Target, an acetyltransferase from Bacillales (possibly just one domain of it): MMKKKFLYELYLSIFNHLFNHLPSYTFRHFLYKRVGKMKIGNKTNIQMGMKIYKPWGIEVGRNTVINNNVVLDGRGKLLIGDNVNISPYVKIYTAEHDVNGSLFDYVEAMVRIEDYAWVSTGSIVLPGVTIGKGAVVASGAVVSKDVDPFTIVGGVPAKKIGTRSTNLNYSLNYRKYFH

Starting binder: DDIAEALASMNDEELKQVVKDLEATGEAILDGDLDEVEKALEEFLKNQSDEKIRKYVAKLLEEVREFMQ

Computed backbone of the complex, before any changes:
Amino acid sequence: MMKKKFLYELYLSIFNHLFNHLPSYTFRHFLYKRVGKMKIGNKTNIQMGMKIYKPWGIEVGRNTVINNNVVLDGRGKLLIGDNVNISPYVKIYTAEHDVNGSLFDYVEAMVRIEDYAWVSTGSIVLPGVTIGKGAVVASGAVVSKDVDPFTIVGGVPAKKIGTRSTNLNYSLNYRKYFH
Amino acid sequence: DDIAEALASMNDEELKQVVKDLEATGEAILDGDLDEVEKALEEFLKNQSDEKIRKYVAKLLEEVREFMQ
């Protein structure tokens, strides 16, 4: 229906041009939950400049930090756990077109980012990937395959480059540092 | 870009009004009620004095009205 497409595009325009640029975490989170229908856990901090697709397909746990200028894509469903850090300019996609499809087919695949994962600056997470508990994605990496728990990956395409301590007991509840 | 600067220059009361207008507009869109979307955008435009925000909202209102024809 043309009406539904029009309303969705209007919604995205307002969300991405106005909501995401409000300088108050309190106001942004209020609108994300109430209008965006996002599930956002306590003490989670979503910073300015985010670009979002289908916010009602996104769930974010507690004590998670989502830094400035990230892309969050709920079209294929995006589940982000507790105590996760998403660094600036990270892009997480859950939908893509199949370049080998004769019809340029649209595909959706869930992304899951487990507790204590650390996704570093400028990296890209592709549809269908699970980033395991405590895993680290190094800056600038392109992640096209699952990352095992407590594993450090880097590069394009991302490959294992190390491991992380399993003793992760911290809480990432940084709030009100930048309005 | 220009909208982000306009929002950053607002005081708390101006920001609260923008949030109220965005909430009303967003809820109308989610309900699928084009008449209420038009009404919410008209009220949003009426409540704003910043020229950049007014221009953006006026363009959205024009697009909604054209779609409704």

The site was a mostly helical, largely hydrophobic stretch at the target's N-terminal end, running from Met2 to Lys37, and the binder was a 69-residue miniprotein with four helices. Every structure and every verdict on binding here came from computation, with nothing measured. Each step applied one or two swaps to the binder and was judged against the reference, meaning the best design up to that point.

Step 1 paired Val19Ile with Leu22Asn, and the binder was predicted to bind far less readily. Both positions lay in helix 2, where Val19 had rested against the target's Leu22, Phe27, Phe30 and Leu31, and the binder's own Leu22 against target Leu18, Phe19 and Leu31. The variant could not be placed reliably, so there were no new contacts to read. A polar amide in such greasy surroundings may have been costly, but the larger isoleucine could also have contributed.

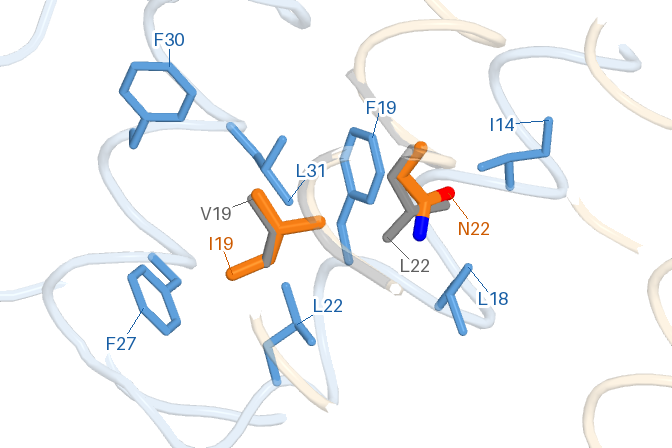
Leu22Asn and Val19Ile near target Leu18, Phe19, Phe27 and Leu31, with old side chains in gray, new ones in orange and target residues in blue. Only one of the repeated predictions is pictured each time, with dashes for its possible hydrogen bonds; a bond that most other predictions lack is treated as absent in the text.

With Tyr56Phe engineered into helix 4 in step 2, the target was expected to find the binder a looser partner. The tyrosine had hydrogen-bonded to both the side chain and the backbone of target Ser13 while lying against His17 and Leu18. Phenylalanine kept the packing and lost the hydrogen bonding, which suggested that the hydroxyl was doing useful work.

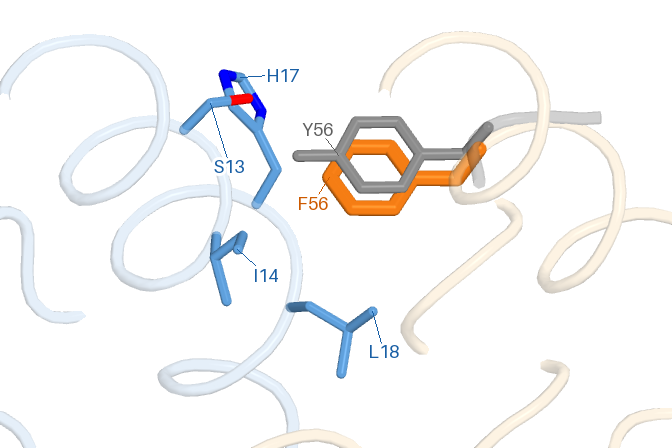
Tyr56Phe beside target Ser13, Ile14, His17 and Leu18.

Step 3 was Phe44Arg with Tyr56Met, and predicted binding went sharply down. Phe44, in helix 3, had shared target Leu18 with Tyr56. No trustworthy complex emerged. Together the swaps removed the aromatic rings and the hydroxyl and introduced a charge near a leucine, any of which might have hurt.

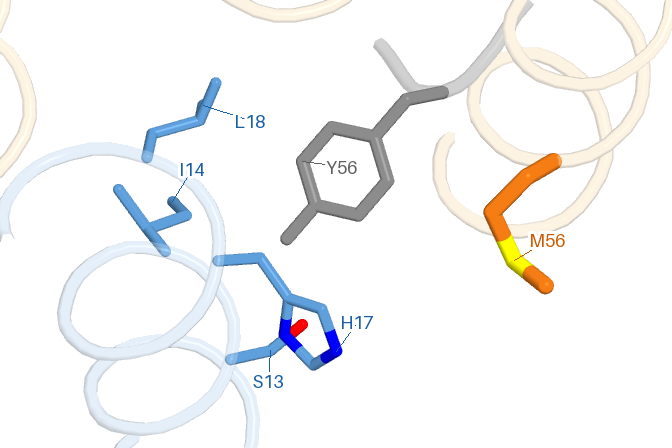
Tyr56Met laid onto the reference pose, with target Ser13, Ile14, His17 and Leu18.

Following Val19Ile and Leu22Tyr in step 4, computed affinity decreased steeply, and the binding arrangement again became uncertain. Tyrosine may have been too bulky or too polar for the space by target Leu18, Phe19 and Leu31. However, this step shared Val19Ile with step 1, so neither failure could be pinned on position 22 alone.

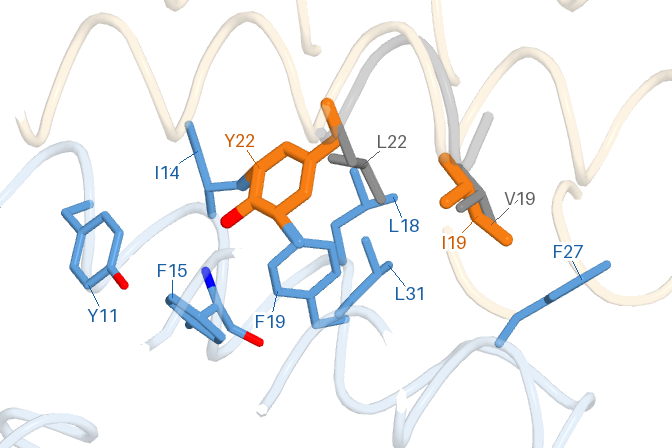
Leu22Tyr and Val19Ile among target Ile14, Leu18, Phe19, Phe27 and Leu31.

Carrying Val37Gln and Phe67Val, the binder in step 5 formed a much weaker predicted interaction than the reference. Val37, in helix 3, had only grazed target Leu7 and Leu10, whereas Phe67, in helix 4, had covered target Met2, Lys3 and Phe6. Losing the large ring was a plausible cause, though glutamine might also have unsettled the binder's own packing. Without a dependable model of the complex, both remained guesses.

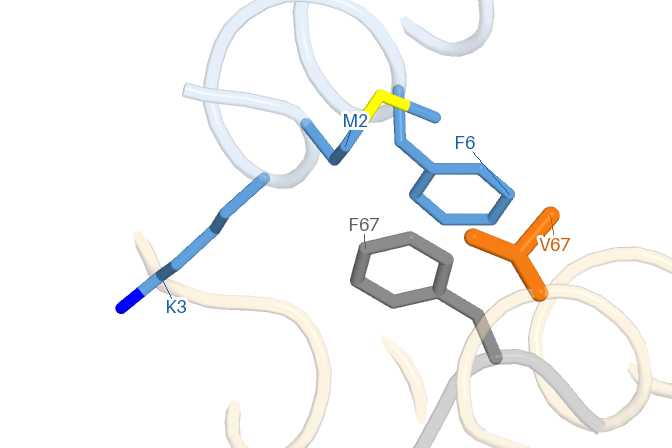
Phe67Val superposed on the reference pose, next to target Met2, Lys3 and Phe6.

Step 6 introduced Ile29Asp alone, and the modelled binder engaged the target far less readily. Ile29, in helix 2, had nestled against target Leu7, Leu10 and Tyr11, while the aspartate variant found no convincing fit. Burying a carboxylate among nonpolar side chains means stripping away its water with little in return, which was the likely problem.

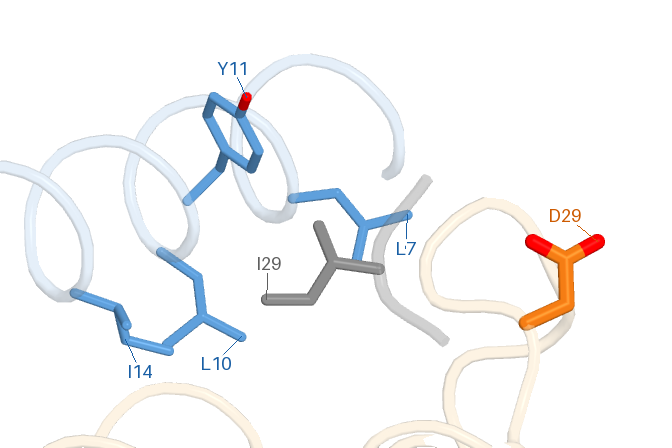
Ile29Asp overlaid on the reference pose, facing target Leu7, Leu10, Tyr11 and Ile14.

Once Glu63Lys was built in at step 7, the target was predicted to have a tighter partner. This helix 4 position merely brushed target Phe6 both before and after, so the contacts did not explain the gain. Reversing a charge can alter a helix's stability or longer-range electrostatics, but neither effect was demonstrated. The variant became the reference, and Lys63 was carried forward.

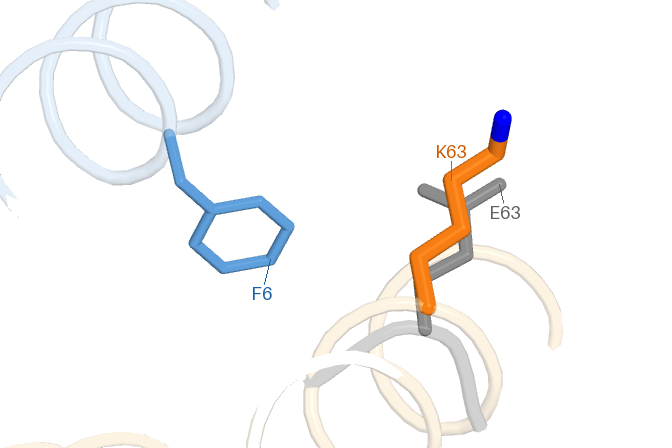
Glu63Lys alongside target Phe6.

For Glu23Ala plus Leu60Phe in step 8, expected binding went down. Glu23, in helix 2, had leaned on target Phe30 and Arg34 and formed a salt bridge with that arginine. Alanine only skimmed Phe30, Leu31 and Val35. In helix 4, Phe60 kept the leucine's contacts with target Leu10 and Ile14 and added Ser13. Meanwhile, binder Phe44 left target Leu18, and binder Tyr56 lost its bond to the Ser13 backbone. Either the loss of reach at 23 or crowding at 60 could have been responsible.

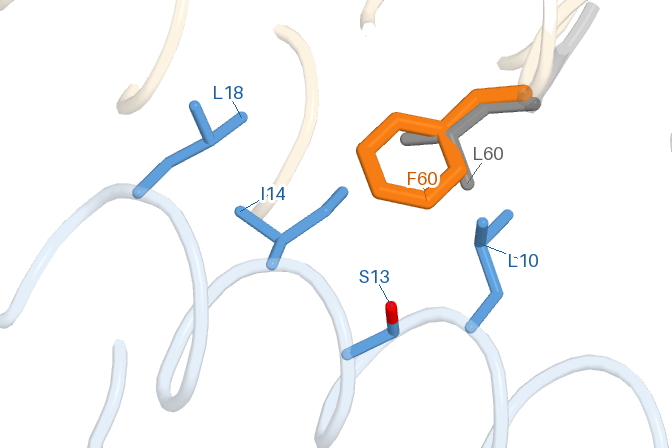
Leu60Phe with target Leu10, Ser13, Ile14 and Leu18.

In step 9, Gly26Leu and Leu60Ala decreased the computed affinity. Gly26, in helix 2, had hardly reached target Val35, while leucine there pressed on Tyr11, Ile14, Phe15 and Val35. Ala60, in contrast, gave up target Ile14 and kept only a faint touch on Leu10. Binder Tyr56 gained packing and a backbone hydrogen bond with target Ile14, and binder Asp1 slipped off target His21. The new contacts did not add up to a better design, perhaps because alanine left a gap or because the leucine was too large a wedge.

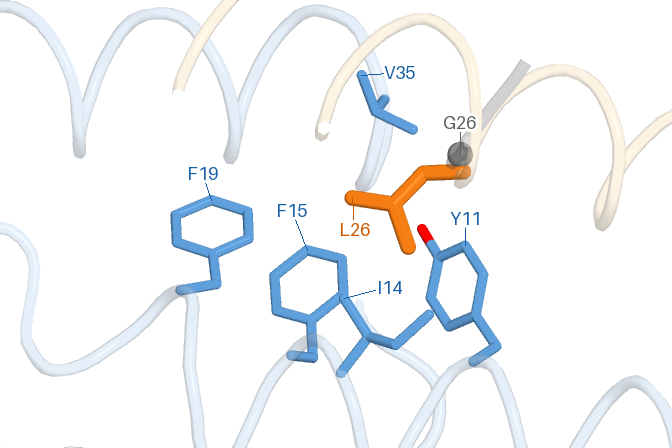
Gly26Leu against target Tyr11, Ile14, Phe15, Phe19 and Val35.

With Leu22Met and Gly32Phe in step 10, the predicted interaction was far weaker than that of the reference, which still held only Glu63Lys. Gly32 sat in the loop after helix 2, where its backbone had hydrogen-bonded to target Lys3. The variant's position on the target was unresolved. Glycine allows backbone angles that phenylalanine resists, so the loop may have been distorted, though flexible methionine might also have fitted target Leu18, Phe19 and Leu31 less well than leucine.

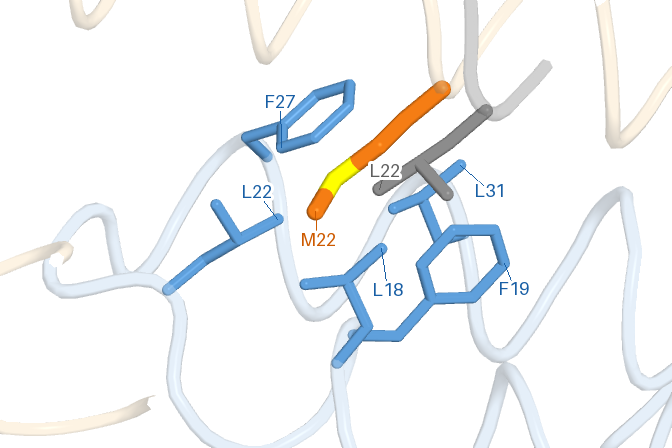
Leu22Met surrounded by target Leu18, Phe19, Leu22, Phe27 and Leu31.

Step 11 combined Asp12His and Val19Thr, both in helix 2, and the binder was now predicted to bind more readily. Asp12 had made no lasting contact, whereas histidine settled against target Phe27. Threonine, close to valine in shape, stayed on target Phe27, Phe30 and Leu31 but let go of target Leu22. The new ring-to-ring contact was an attractive explanation, although neither swap was tried alone. Both joined Lys63 in the reference.

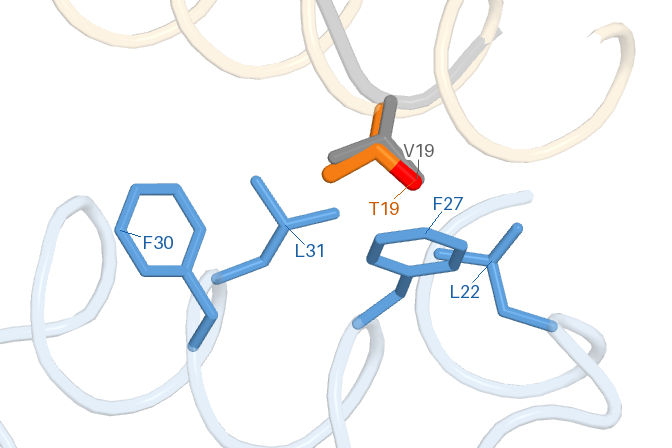
Val19Thr near target Leu22, Phe27, Phe30 and Leu31.

Given Leu7Tyr and Glu23Tyr in step 12, the target was expected to hold the binder more tightly. In helix 1, the binder's Leu7 had touched target His21 and Leu22. Tyrosine kept those, extended to Leu18 and Pro23, and hydrogen-bonded to the Leu18 backbone. Tyr23 retained target Phe30 and Arg34, added Val35, and traded the salt bridge for a hydrogen bond to Arg34.

Elsewhere, the binder lost Glu27's salt bridge to Arg34, Phe44's contact with Leu18 and Tyr56's bond to the Ser13 backbone, so these were evidently dispensable in this setting. Each new tyrosine offered a broad ring plus a polar tip, which probably suited these partly polar margins of the site. Both were carried into the new reference.

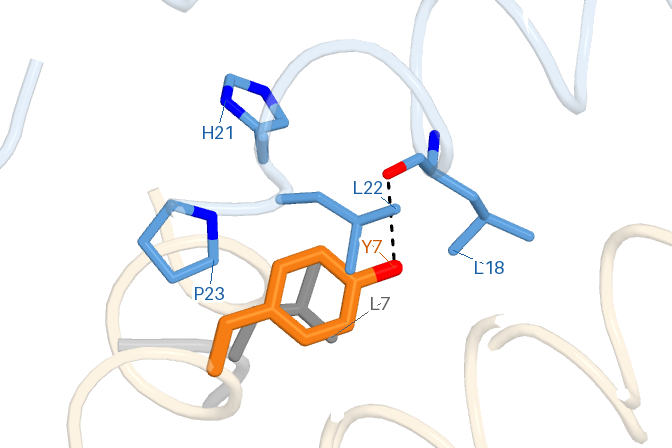
Leu7Tyr beside target Leu18, His21, Leu22 and Pro23.

Step 13 was Val64Thr, and predicted binding stayed about where it was. Like the valine, threonine at this helix 4 position sat against target Phe6, and the binder's Leu22 picked up a contact with the target's Leu22. A similar branched shape seemed to be enough here, and the reference kept Val64.

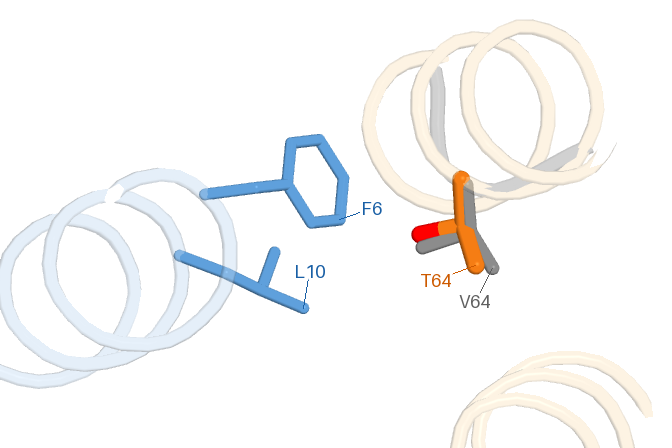
Val64Thr next to target Phe6 and Leu10.

After Tyr7Lys and Ile29Val in step 14, modelled affinity fell a long way. Lys7 still hydrogen-bonded to the backbone of target Leu18 and lay against Leu18, His21 and Leu22, losing only Pro23. Val29 touched target Leu7, Leu10 and Tyr11, just as isoleucine had. Such modest contact changes did not account for the size of the drop. Thinner packing at either position, or a charge on a hydrophobic surface, might have been the cause.

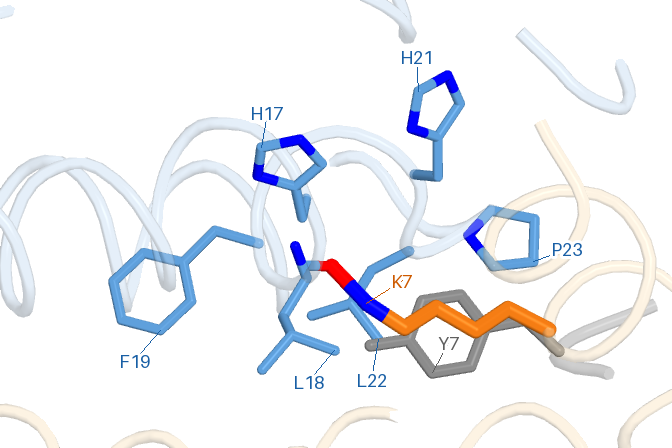
Tyr7Lys with target Leu18, His21, Leu22 and Pro23.

Bearing His12Leu and Leu22Phe, the binder in step 15 made a weaker predicted interaction than the reference. Leu12 stayed on target Phe27. Phe22 kept target Leu18, Phe19 and Leu31 and added Ile14, which binder Leu60 now also contacted. Here too, touching more residues brought no benefit. The ring at 22 may have fitted awkwardly, or histidine may have been the better partner for Phe27.

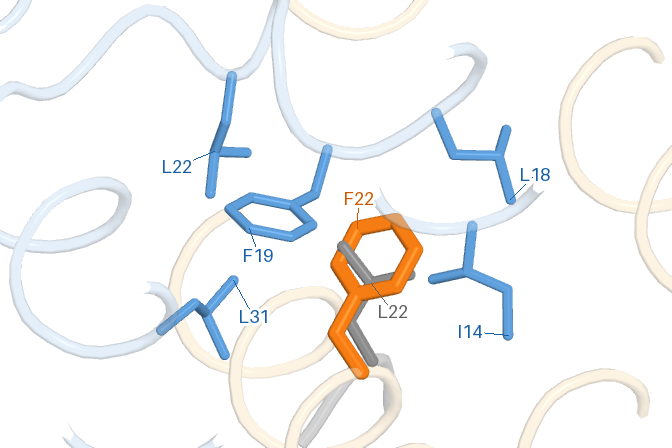
Leu22Phe amid target Ile14, Leu18, Phe19, Leu22 and Leu31.

The best design overall was the one from step 12, carrying Leu7Tyr, Asp12His, Val19Thr, Glu23Tyr and Glu63Lys. It had a confidently modelled interface and was predicted to bind far better than the starting binder.

Its sequence: DDIAEAYASMNHEELKQVTKDLYATGEAILDGDLDEVEKALEEFLKNQSDEKIRKYVAKLLEKVREFMQ

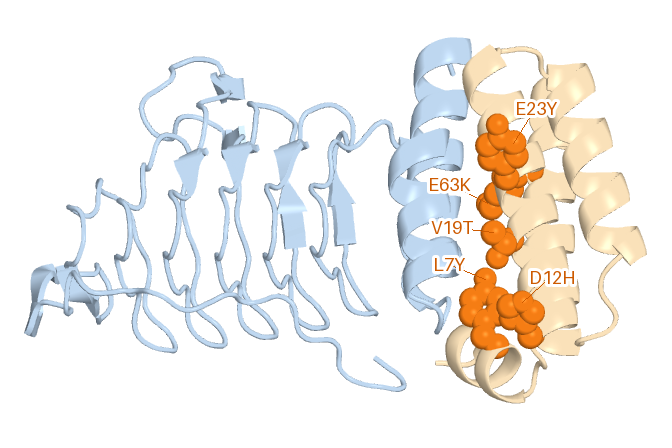
The whole final complex, with the target in pale blue, the binder in pale orange and the side chains that differ from the start as orange spheres.

For this target, the predictions favored a hydrophobic center with medium-sized aliphatic side chains: binder Leu22 on target Leu18, Phe19 and Leu31, Ile29 on Leu7, Leu10 and Tyr11, and Leu60 on Leu10. Around it they favored rings, with Tyr7 by target Leu18, His21 and Pro23, His12 on Phe27, Tyr23 by Phe30 and Arg34, Tyr56 offering its hydroxyl to Ser13, and Phe67 over Met2, Lys3 and Phe6. Small branched residues, valine or threonine, served at binder positions 19 and 64, glycine was retained in the loop at 32, and lysine beat glutamate at 63 for reasons that stayed unclear.

The clearest things to avoid, by these predictions, were aspartate at 29 and removal of the Tyr56 hydroxyl, since each was tested alone. Every replacement at 22 or 60 also fared worse, as did designs with Ile19, Leu26, Phe32, Lys7 or Val67, but each came with a second swap, so those cautions were less certain.